The target is ethanolamine kinase from Neognathae.

Target sequence: LTVSPEELETLYVQVNKFSLASHFLWACWGLIQDKYSTIDFNFLRYAKLRFKQYFKMKPVVTALQIPK

Starting antibody Fv, with heavy (HC) and light (LC) chains each numbered sequentially: VH: QVQLPESGPRLVKPSETLSLTCSVSGESISSAGYEWTWIRQHPGKGLEWIGNILLGISESYSPSLKTRLTISIDTSKNQFYLRLNSATAADTAVYYCARDIFFFFEEYDDDDDDIVWGQGTTVTVSS VL: DIVMTQSPLSLPVTPGEPASISCRSSQSLLHSDGNSFLDWYLQKPGQSPQLLIYLVSNRASGVPDRFSGSGSGTYFTLKISRVEAEDVGVYYCMQDSGKPPTFGQGTKVEIK

Predicted structure:
Amino acid sequence: LTVSPEELETLYVQVNKFSLASHFLWACWGLIQDKYSTIDFNFLRYAKLRFKQYFKMKPVVTALQIPK
Amino acid sequence: QVQLPESGPRLVKPSETLSLTCSVSGESISSAGYEWTWIRQHPGKGLEWIGNILLGISESYSPSLKTRLTISIDTSKNQFYLRLNSATAADTAVYYCARDIFFFFEEYDDDDDDIVWGQGTTVTVSS
Amino acid sequence: DIVMTQSPLSLPVTPGEPASISCRSSQSLLHSDGNSFLDWYLQKPGQSPQLLIYLVSNRASGVPDRFSGSGSGTYFTLKISRVEAEDVGVYYCMQDSGKPPTFGQGTKVEIK
């Protein structure tokens, strides 16, 4: 099985963009858990961590382009 | 350039209400993404977290103080408040307000650690 | 509440020599995603506390690289590779993994 350079680049872009979105999703999840969870864990600090990562990576990741 | 001067009575009698104001200058307290925290430091002892507000999203309170504690923000005056009812000598401390960045709407340099502390205000609870 | 215990509580140092402060938590701060929300603060004489290390090992802005943090679970260490006169003050560890956030008792670092 061979994979073209274009296929590898496309996958790289897709993985990075979904990873960025994942940070945002888990940050929002943390905010929800902070409000409703009975678990003794600082979900707000967790959300802060995930938002920091999202905004740190956002300009780099959103600049990536799928080749066509 | 952001400053967080704390103010309020320096002497409070037992059973009365301890009231403090953190006046925010150099930025808007209503800016999204900031958390506002009260912390106190007892004489000759360590630091104690009191509570915080992430405006519009979250308010958290120290369990040991919660029944006596109110924290609030007045966006029109750009001020962050602490009220602690039924004061006792155990409430004697230096009180700090602090601002931290919860999330960024603009790209910030990692070298900007973003927690800003006020200078602290001493409150003594005594007859 | 999670109790944070620092050792030593007083640490006289000679400038130029290393220093080490430990912090032990009454329960594990390690979470399933691998994070431990453990921070270190320095309060220099007459000043407000300032963040030194966050998330166990990350230096805050403007903090010299002679400061380093390490640890996991219930045991954490702050090291100063070469103490300078400006490093005097009280060092606090703080956990923010469980509620409420709690601080260690402080370690007073002073020049011999």

Every structure here is a computed model, and every gain, loss or neutral effect is an estimate rather than a measurement.

## Variant 1: LC 37 and 97

When LC Phe37Gln and Ser97Gln are applied to the starting design, the first reference, predicted binding weakens sharply. LC Phe37 lies against target Phe41, Arg45 and Tyr46, while LC Ser97 forms a backbone hydrogen bond with target Asn42. The variant cannot be placed reliably, but losing a ring from this aromatic patch is a plausible cost.

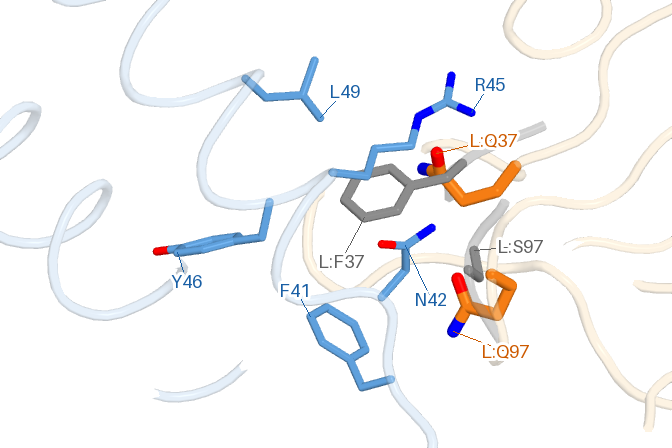
LC Phe37Gln and Ser97Gln near target Phe41, Asn42, Arg45 and Tyr46, with old side chains gray, new ones orange and target residues blue. Dashes in these pictures mark polar contacts in a single prediction; the discussion ignores those that don't recur across predictions.

## Variant 2: HC 102 and LC 33

Predicted affinity for the HC Phe102Leu, LC Asp33Tyr variant goes up. HC Leu102 keeps target Leu31, Leu44 and Lys48 but gives up Ala47 and Phe51. LC Asp33 meets only target Tyr46, whereas tyrosine also reaches Trp29, Phe41 and Phe43. A ring probably suits this aromatic cluster better than a carboxylate, although the mutations are not separated. This variant becomes the reference.

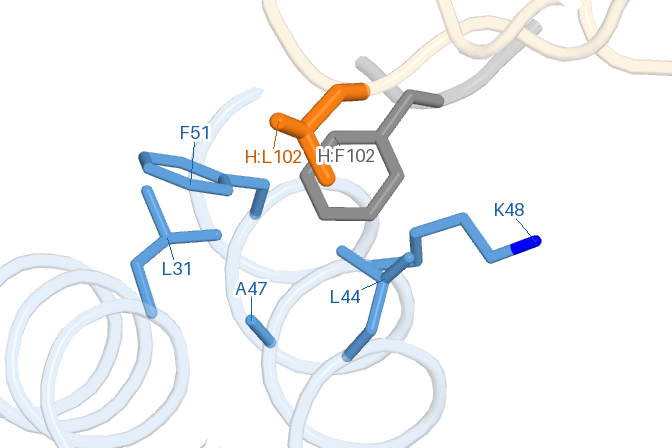
HC Phe102Leu among target Leu31, Leu44, Ala47, Lys48 and Phe51.

## Variant 3: LC 39 and 55

The modelled interaction between the target and the LC Asp39Leu, Leu55Pro variant suffers severely. In the reference, LC Asp39 forms a salt bridge with target Arg45, and LC Leu55 rests against target Leu49. Leucine cannot balance a charge, and proline may distort its loop, but no dependable model emerges to distinguish these explanations.

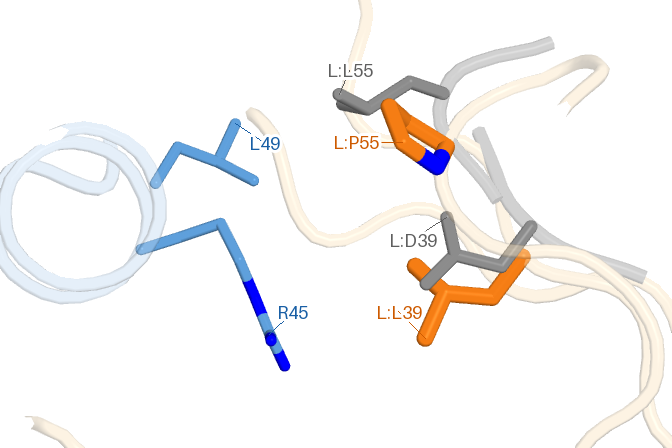
LC Leu55Pro and Asp39Leu beside target Arg45 and Leu49.

## Variant 4: HC 102 and LC 98

With HC Leu102Phe and LC Gly98Asn, predicted binding persists essentially unchanged. The restored ring regains target Ala47 and Phe51. LC Asn98 settles against target Asp40, which glycine only grazes, while LC Lys99 loses its hydrogen bond there. The neutral result hints that LC Tyr33 drives the earlier gain, though LC Asn98 clouds the comparison. The reference keeps HC Leu102.

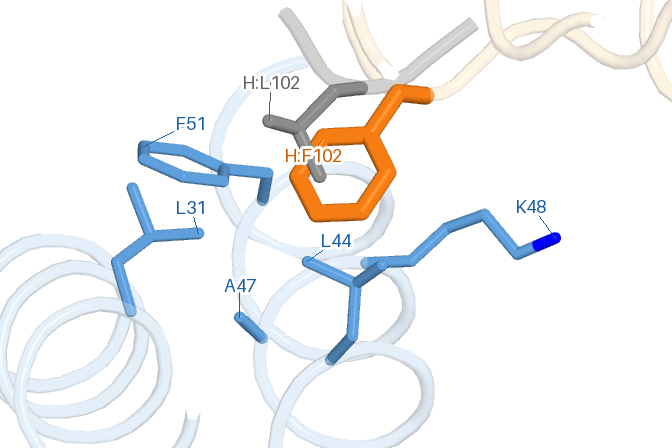
HC Leu102Phe with target Leu31, Leu44, Ala47, Lys48 and Phe51.

## Variant 5: HC 35 and LC 96

Predicted affinity for the HC Glu35Trp, LC Asp96Ile variant falls steeply. HC Glu35 pairs with target Lys48, and LC Asp96 pairs with target Arg45 while hydrogen bonding to Asn42 through the backbone. No trustworthy arrangement is found for the variant. Hydrophobic replacements probably leave these basic residues short of compensating charge.

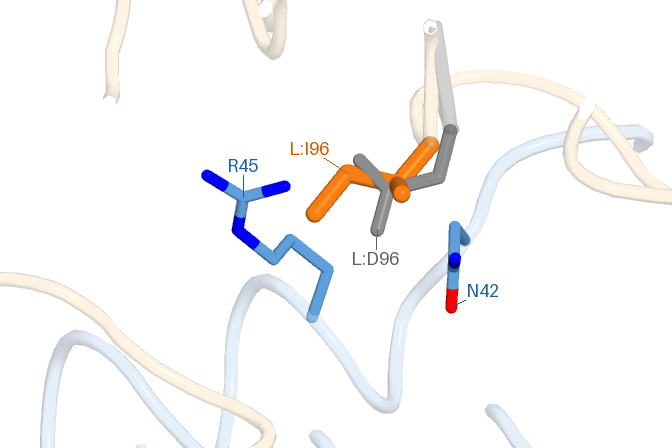
LC Asp96Ile near target Asn42 and Arg45, with the variant laid onto the earlier design's pose.

## Variant 6: HC 102, LC 55 and 97

The computed interaction with the HC Leu102Ile, LC Leu55Met, LC Ser97Lys variant is largely unaffected. HC Ile102 holds target Leu44 and Lys48 but loses Leu31, and LC Met55 adds target Arg45 to Leu49. LC Lys97 reaches target Phe41 and preserves the bond to Asn42, which needs only the backbone. These gains may offset a lost salt bridge between HC Glu35 and target Lys48. The reference stands.

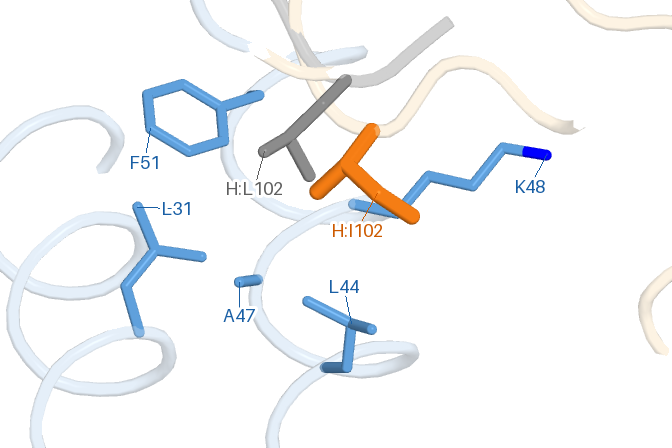
HC Leu102Ile among target Leu31, Leu44, Lys48 and Phe51.

## Variant 7: HC 104 and LC 54

When HC Phe104Lys and LC Tyr54Arg are applied, binding is expected to weaken greatly. HC Phe104 leans on target Phe55, which lysine scarcely reaches. LC Arg54, like the tyrosine before it, only brushes target Arg45. HC Glu35 also loses its salt bridge to target Lys48. Adding positive charge opposite a basic surface is a likely liability.

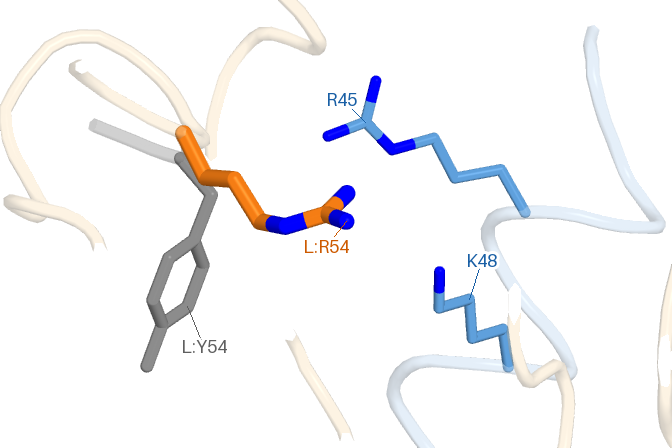
LC Tyr54Arg near target Arg45 and Lys48.

## Variant 8: HC 102 and 104, LC 98

Predicted affinity for the HC Leu102Val, HC Phe104Val, LC Gly98Phe variant rises. HC Val102 trades target Leu31 for Phe51, and HC Phe103 takes up Leu31. HC Val104 retains target Phe55, so that contact needs no ring. LC Phe98 covers target Asp40 and Phe41, where glycine offers almost nothing. Compact HC side chains and a new LC ring appear to fit well together, and all three enter the reference.

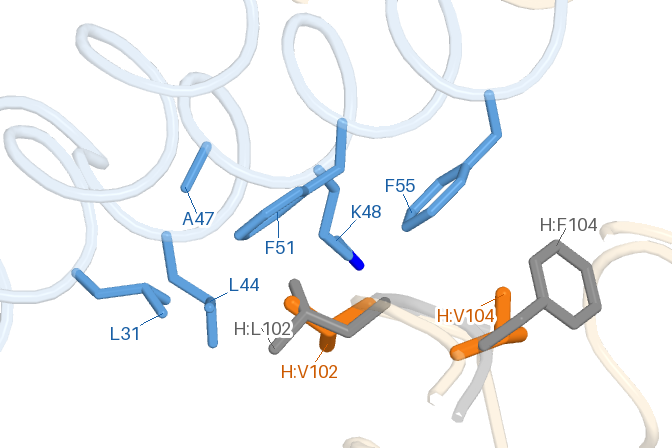
HC Leu102Val and Phe104Val along target Leu44, Lys48, Phe51 and Phe55.

## Variant 9: HC 58, LC 55 and 96

The predicted interaction with the HC Ser58Gly, LC Leu55Phe, LC Asp96Gln variant suffers. Glycine removes the hydrogen bond from HC 58 to target Asp34, and LC Phe55 contacts target Leu49 just as leucine does. LC Gln96 hydrogen bonds to target Arg45 but cannot form a salt bridge. HC Glu35 and Asp100 pair with that arginine, the former abandoning target Lys48, yet this rearrangement apparently fails to compensate.

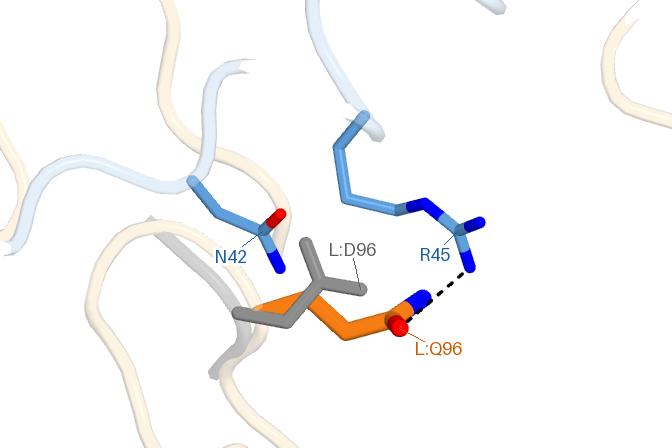
LC Asp96Gln beside target Asn42 and Arg45.

## Variant 10: HC 100 and 104

With HC Asp100Trp and Val104Leu, the hold on the target is predicted to weaken. HC Trp100 lies along target Lys48, replacing the aspartate's salt bridge with nonpolar contact. HC Leu104, though larger than valine, makes only marginal contact with target Phe55. Either the missing charge or the poorer fit could account for the decline.

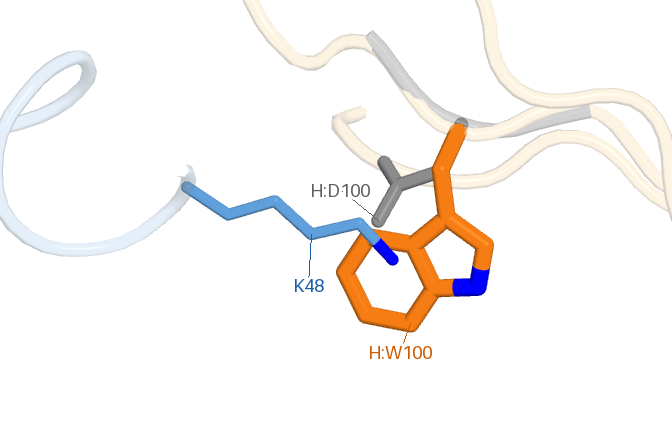
HC Asp100Trp next to target Lys48.

## Variant 11: HC 100 and LC 55

Predicted affinity for the HC Asp100Phe, LC Leu55Trp variant goes down. LC Trp55 spreads beyond target Leu49 to Lys48 and Lys52, but HC Phe100 makes no lasting contact. Target Lys48 loses its salt bridges to both HC Asp100 and Glu35, and HC Phe103 and Val104 slip off target Phe55. The broader LC contact seems a poor exchange for these losses.

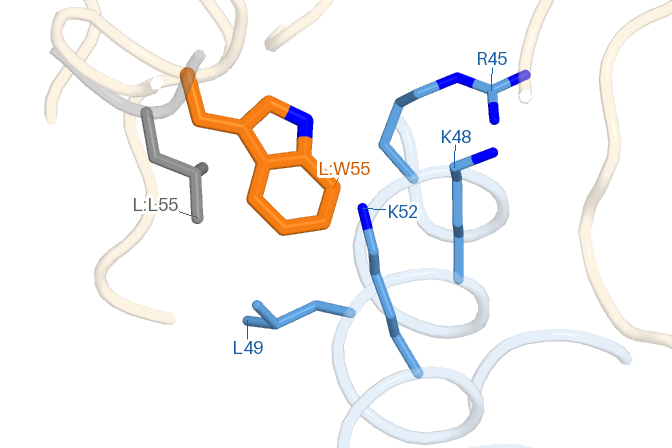
LC Leu55Trp among target Arg45, Lys48, Leu49 and Lys52.

## Variant 12: HC 103 and LC 96

The modelled interaction with the HC Phe103Pro, LC Asp96Gly variant deteriorates. HC Pro103 keeps target Phe51 and Phe55 but no longer reaches Leu31. LC Gly96 preserves the backbone hydrogen bond to target Asn42 while losing all contact with Arg45. That bond alone seems no substitute for the acid, although proline may share the blame.

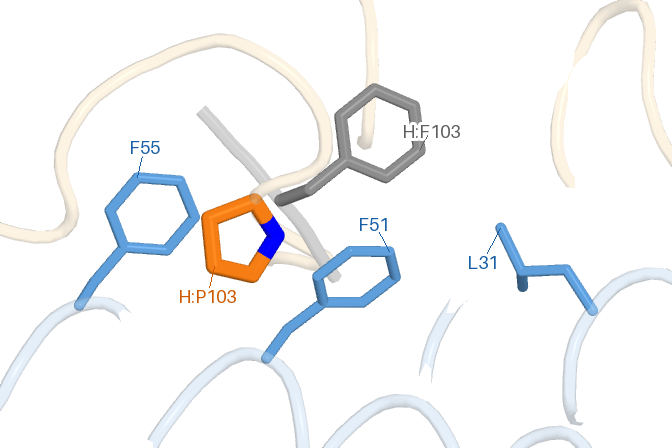
HC Phe103Pro with target Leu31, Phe51 and Phe55.

## Variant 13: LC 31 and 33

When LC His31Lys and Tyr33Gln are applied, predicted binding stays about level. LC Lys31 takes over the histidine's contact with target Phe41. LC Gln33 leaves target Trp29, Phe41 and Phe43 for Tyr46. New contacts elsewhere, including HC Ile57 with target Leu31, may compensate, so the tyrosine appears replaceable in this setting. Neither mutation is carried forward.

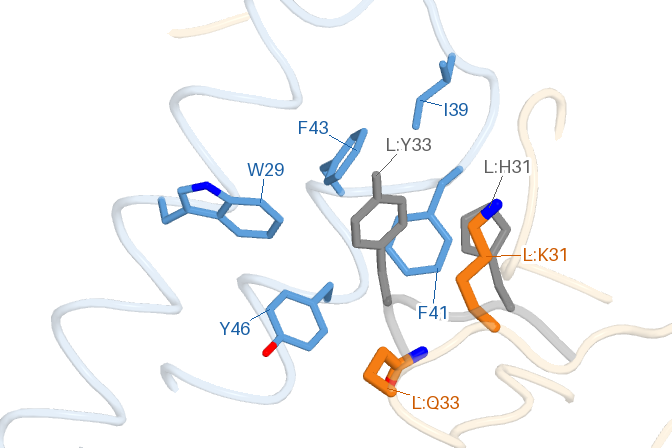
LC Tyr33Gln and His31Lys near target Trp29, Phe41, Phe43 and Tyr46.

## Variant 14: HC 102 and LC 55

Predicted affinity for the HC Val102Phe, LC Leu55Tyr variant drops. HC Phe102 adds target Leu31 and Ala47, and LC Tyr55 gains hydrogen bonds to target Arg45 and the Leu49 backbone. However, HC Ser58 loses its bond to target Asp34, and HC Phe103 leaves target Leu31. The richer local contacts do not explain the decline. Bulkier side chains may unsettle their neighbours, and every variant with an aromatic LC 55 has fared worse.

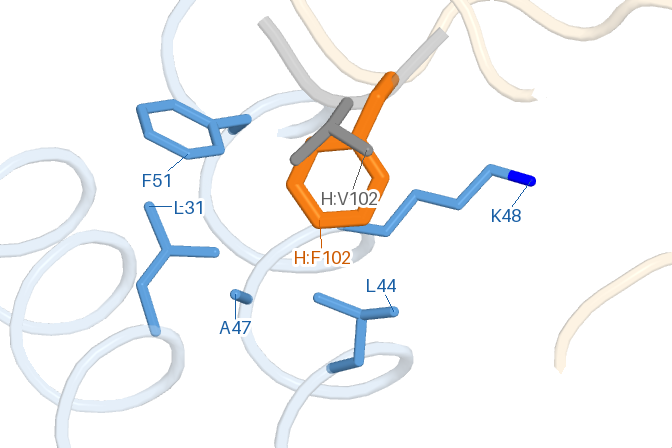
HC Val102Phe among target Leu31, Leu44, Ala47, Lys48 and Phe51.

## Variant 15: LC 33 and 99

The computed interaction with the LC Tyr33Asn, Lys99Arg variant suffers. LC Arg99 reproduces the lysine's salt bridge to target Asp34 and backbone bond to Asp40. LC Asn33 gives up target Trp29, Phe41 and Phe43 and merely skims Tyr46. Position 33 is therefore the likelier cause, with asparagine perhaps too short to make the substitute contact that glutamine finds.

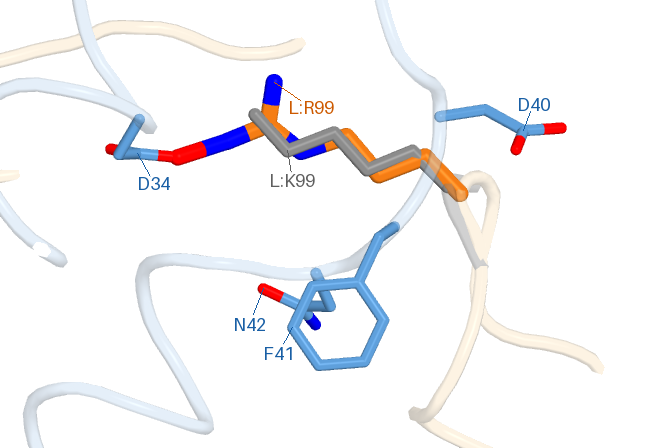
LC Lys99Arg beside target Asp34, Asp40, Phe41 and Asn42.

## Variant 16: HC 57, LC 37 and 39

With HC Ile57Val, LC Phe37His and LC Asp39Leu, predicted binding weakens drastically. In the reference, HC Ile57 makes a backbone hydrogen bond to target Lys35, LC Phe37 spans target Phe41, Arg45, Tyr46 and Leu49, and LC Asp39 pairs with that arginine. The variant's placement is too uncertain to read. Both LC positions have figured in earlier steep losses, making them stronger suspects than the conservative HC mutation.

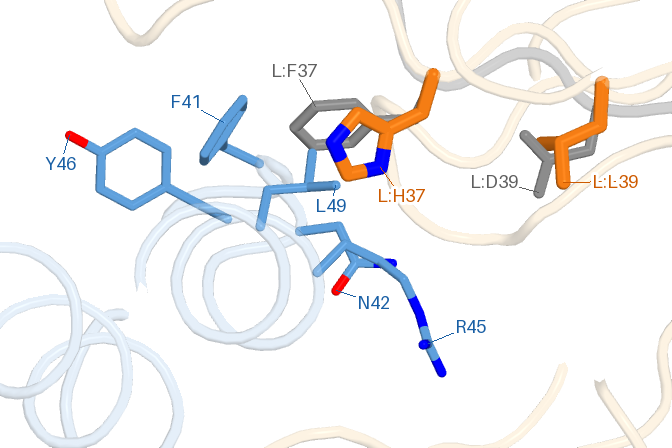
LC Phe37His and Asp39Leu near target Phe41, Arg45, Tyr46 and Leu49.

## Variant 17: HC 58 and 101

Predicted affinity for the HC Ser58Thr, Ile101Leu variant increases. HC Thr58 keeps the hydrogen bond to target Asp34 and adds close contact with Asp34, Lys35 and Leu44. HC 101 remains at the fringe of target Lys48 with either side chain. The threonine's extra methyl group is the more plausible source of the gain, since it adds surface without sacrificing the hydroxyl. Both mutations join the reference.

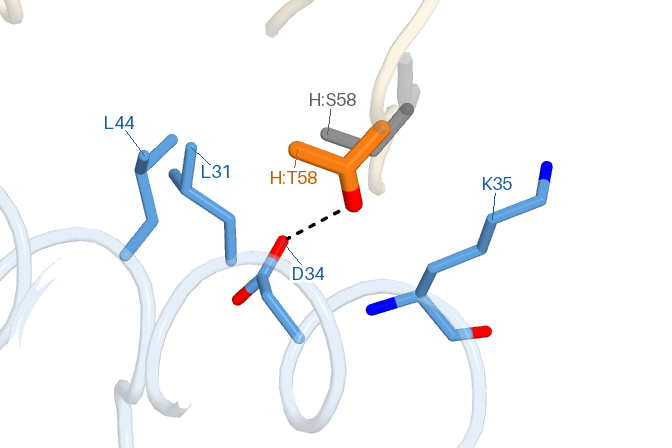
HC Ser58Thr among target Leu31, Asp34, Lys35 and Leu44.

## Variant 18: LC 96 and 97

The predicted interaction with the LC Asp96Lys, Ser97Gln variant suffers heavily. Both original residues hydrogen bond to target Asn42, and LC Asp96 also pairs with target Arg45. No credible complex results. Lysine would confront the arginine with a like charge, but LC Gln97 also appears in an earlier steep loss and cannot be cleared.

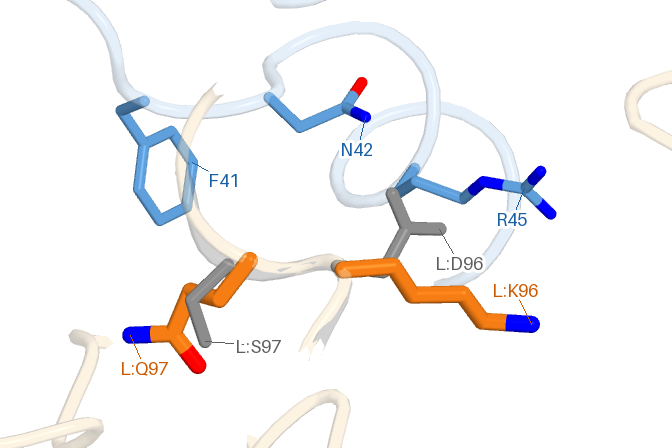
LC Asp96Lys and Ser97Gln near target Phe41, Asn42 and Arg45.

## What the predictions favor

Variant 17 is the best design overall, with a confidently modelled interface and predicted binding far better than at the start. It carries HC Ser58Thr, Ile101Leu, Phe102Val and Phe104Val, together with LC Asp33Tyr and Gly98Phe.

Final sequence: VH: QVQLPESGPRLVKPSETLSLTCSVSGESISSAGYEWTWIRQHPGKGLEWIGNILLGITESYSPSLKTRLTISIDTSKNQFYLRLNSATAADTAVYYCARDLVFVFEEYDDDDDDIVWGQGTTVTVSS VL: DIVMTQSPLSLPVTPGEPASISCRSSQSLLHSYGNSFLDWYLQKPGQSPQLLIYLVSNRASGVPDRFSGSGSGTYFTLKISRVEAEDVGVYYCMQDSFKPPTFGQGTKVEIK

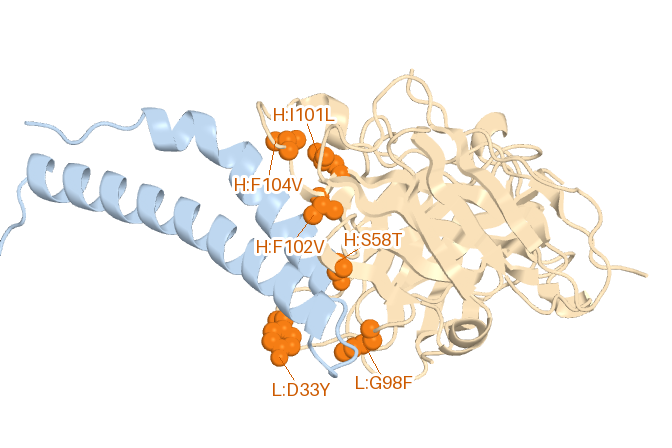
The whole final complex, with the target pale blue, the antibody pale orange and side chains that differ from the start as orange spheres.

The predictions favor acids facing the target's basic residues: LC Asp39 and Asp96 for Arg45, and HC Glu35 and Asp100 for Lys48. Every variant replacing one of these fares worse, though always alongside other mutations. HC Asp113 also pairs with target Lys52. Target Asp34 is met by a positive charge at LC 99 and a hydroxyl at HC 58, while target Asn42 takes backbone bonds from LC 96 and 97.

Around target Phe41 and its aromatic neighbours, the models favor rings: LC Phe37 above all, with Tyr33 and Phe98, although glutamine at 33 is tolerated in one combination. Along target Leu44, Phe51 and Phe55, they favor compact valines at HC 102 and 104 flanking Phe103. Target Leu49 is suited by leucine or methionine at LC 55.

The changes to avoid, on these estimates, are removing the acids, adding positive charge near target Arg45 and Lys48, making LC 37 polar, and putting proline or an aromatic ring at LC 55. A larger side chain with more contacts does not by itself improve predicted binding.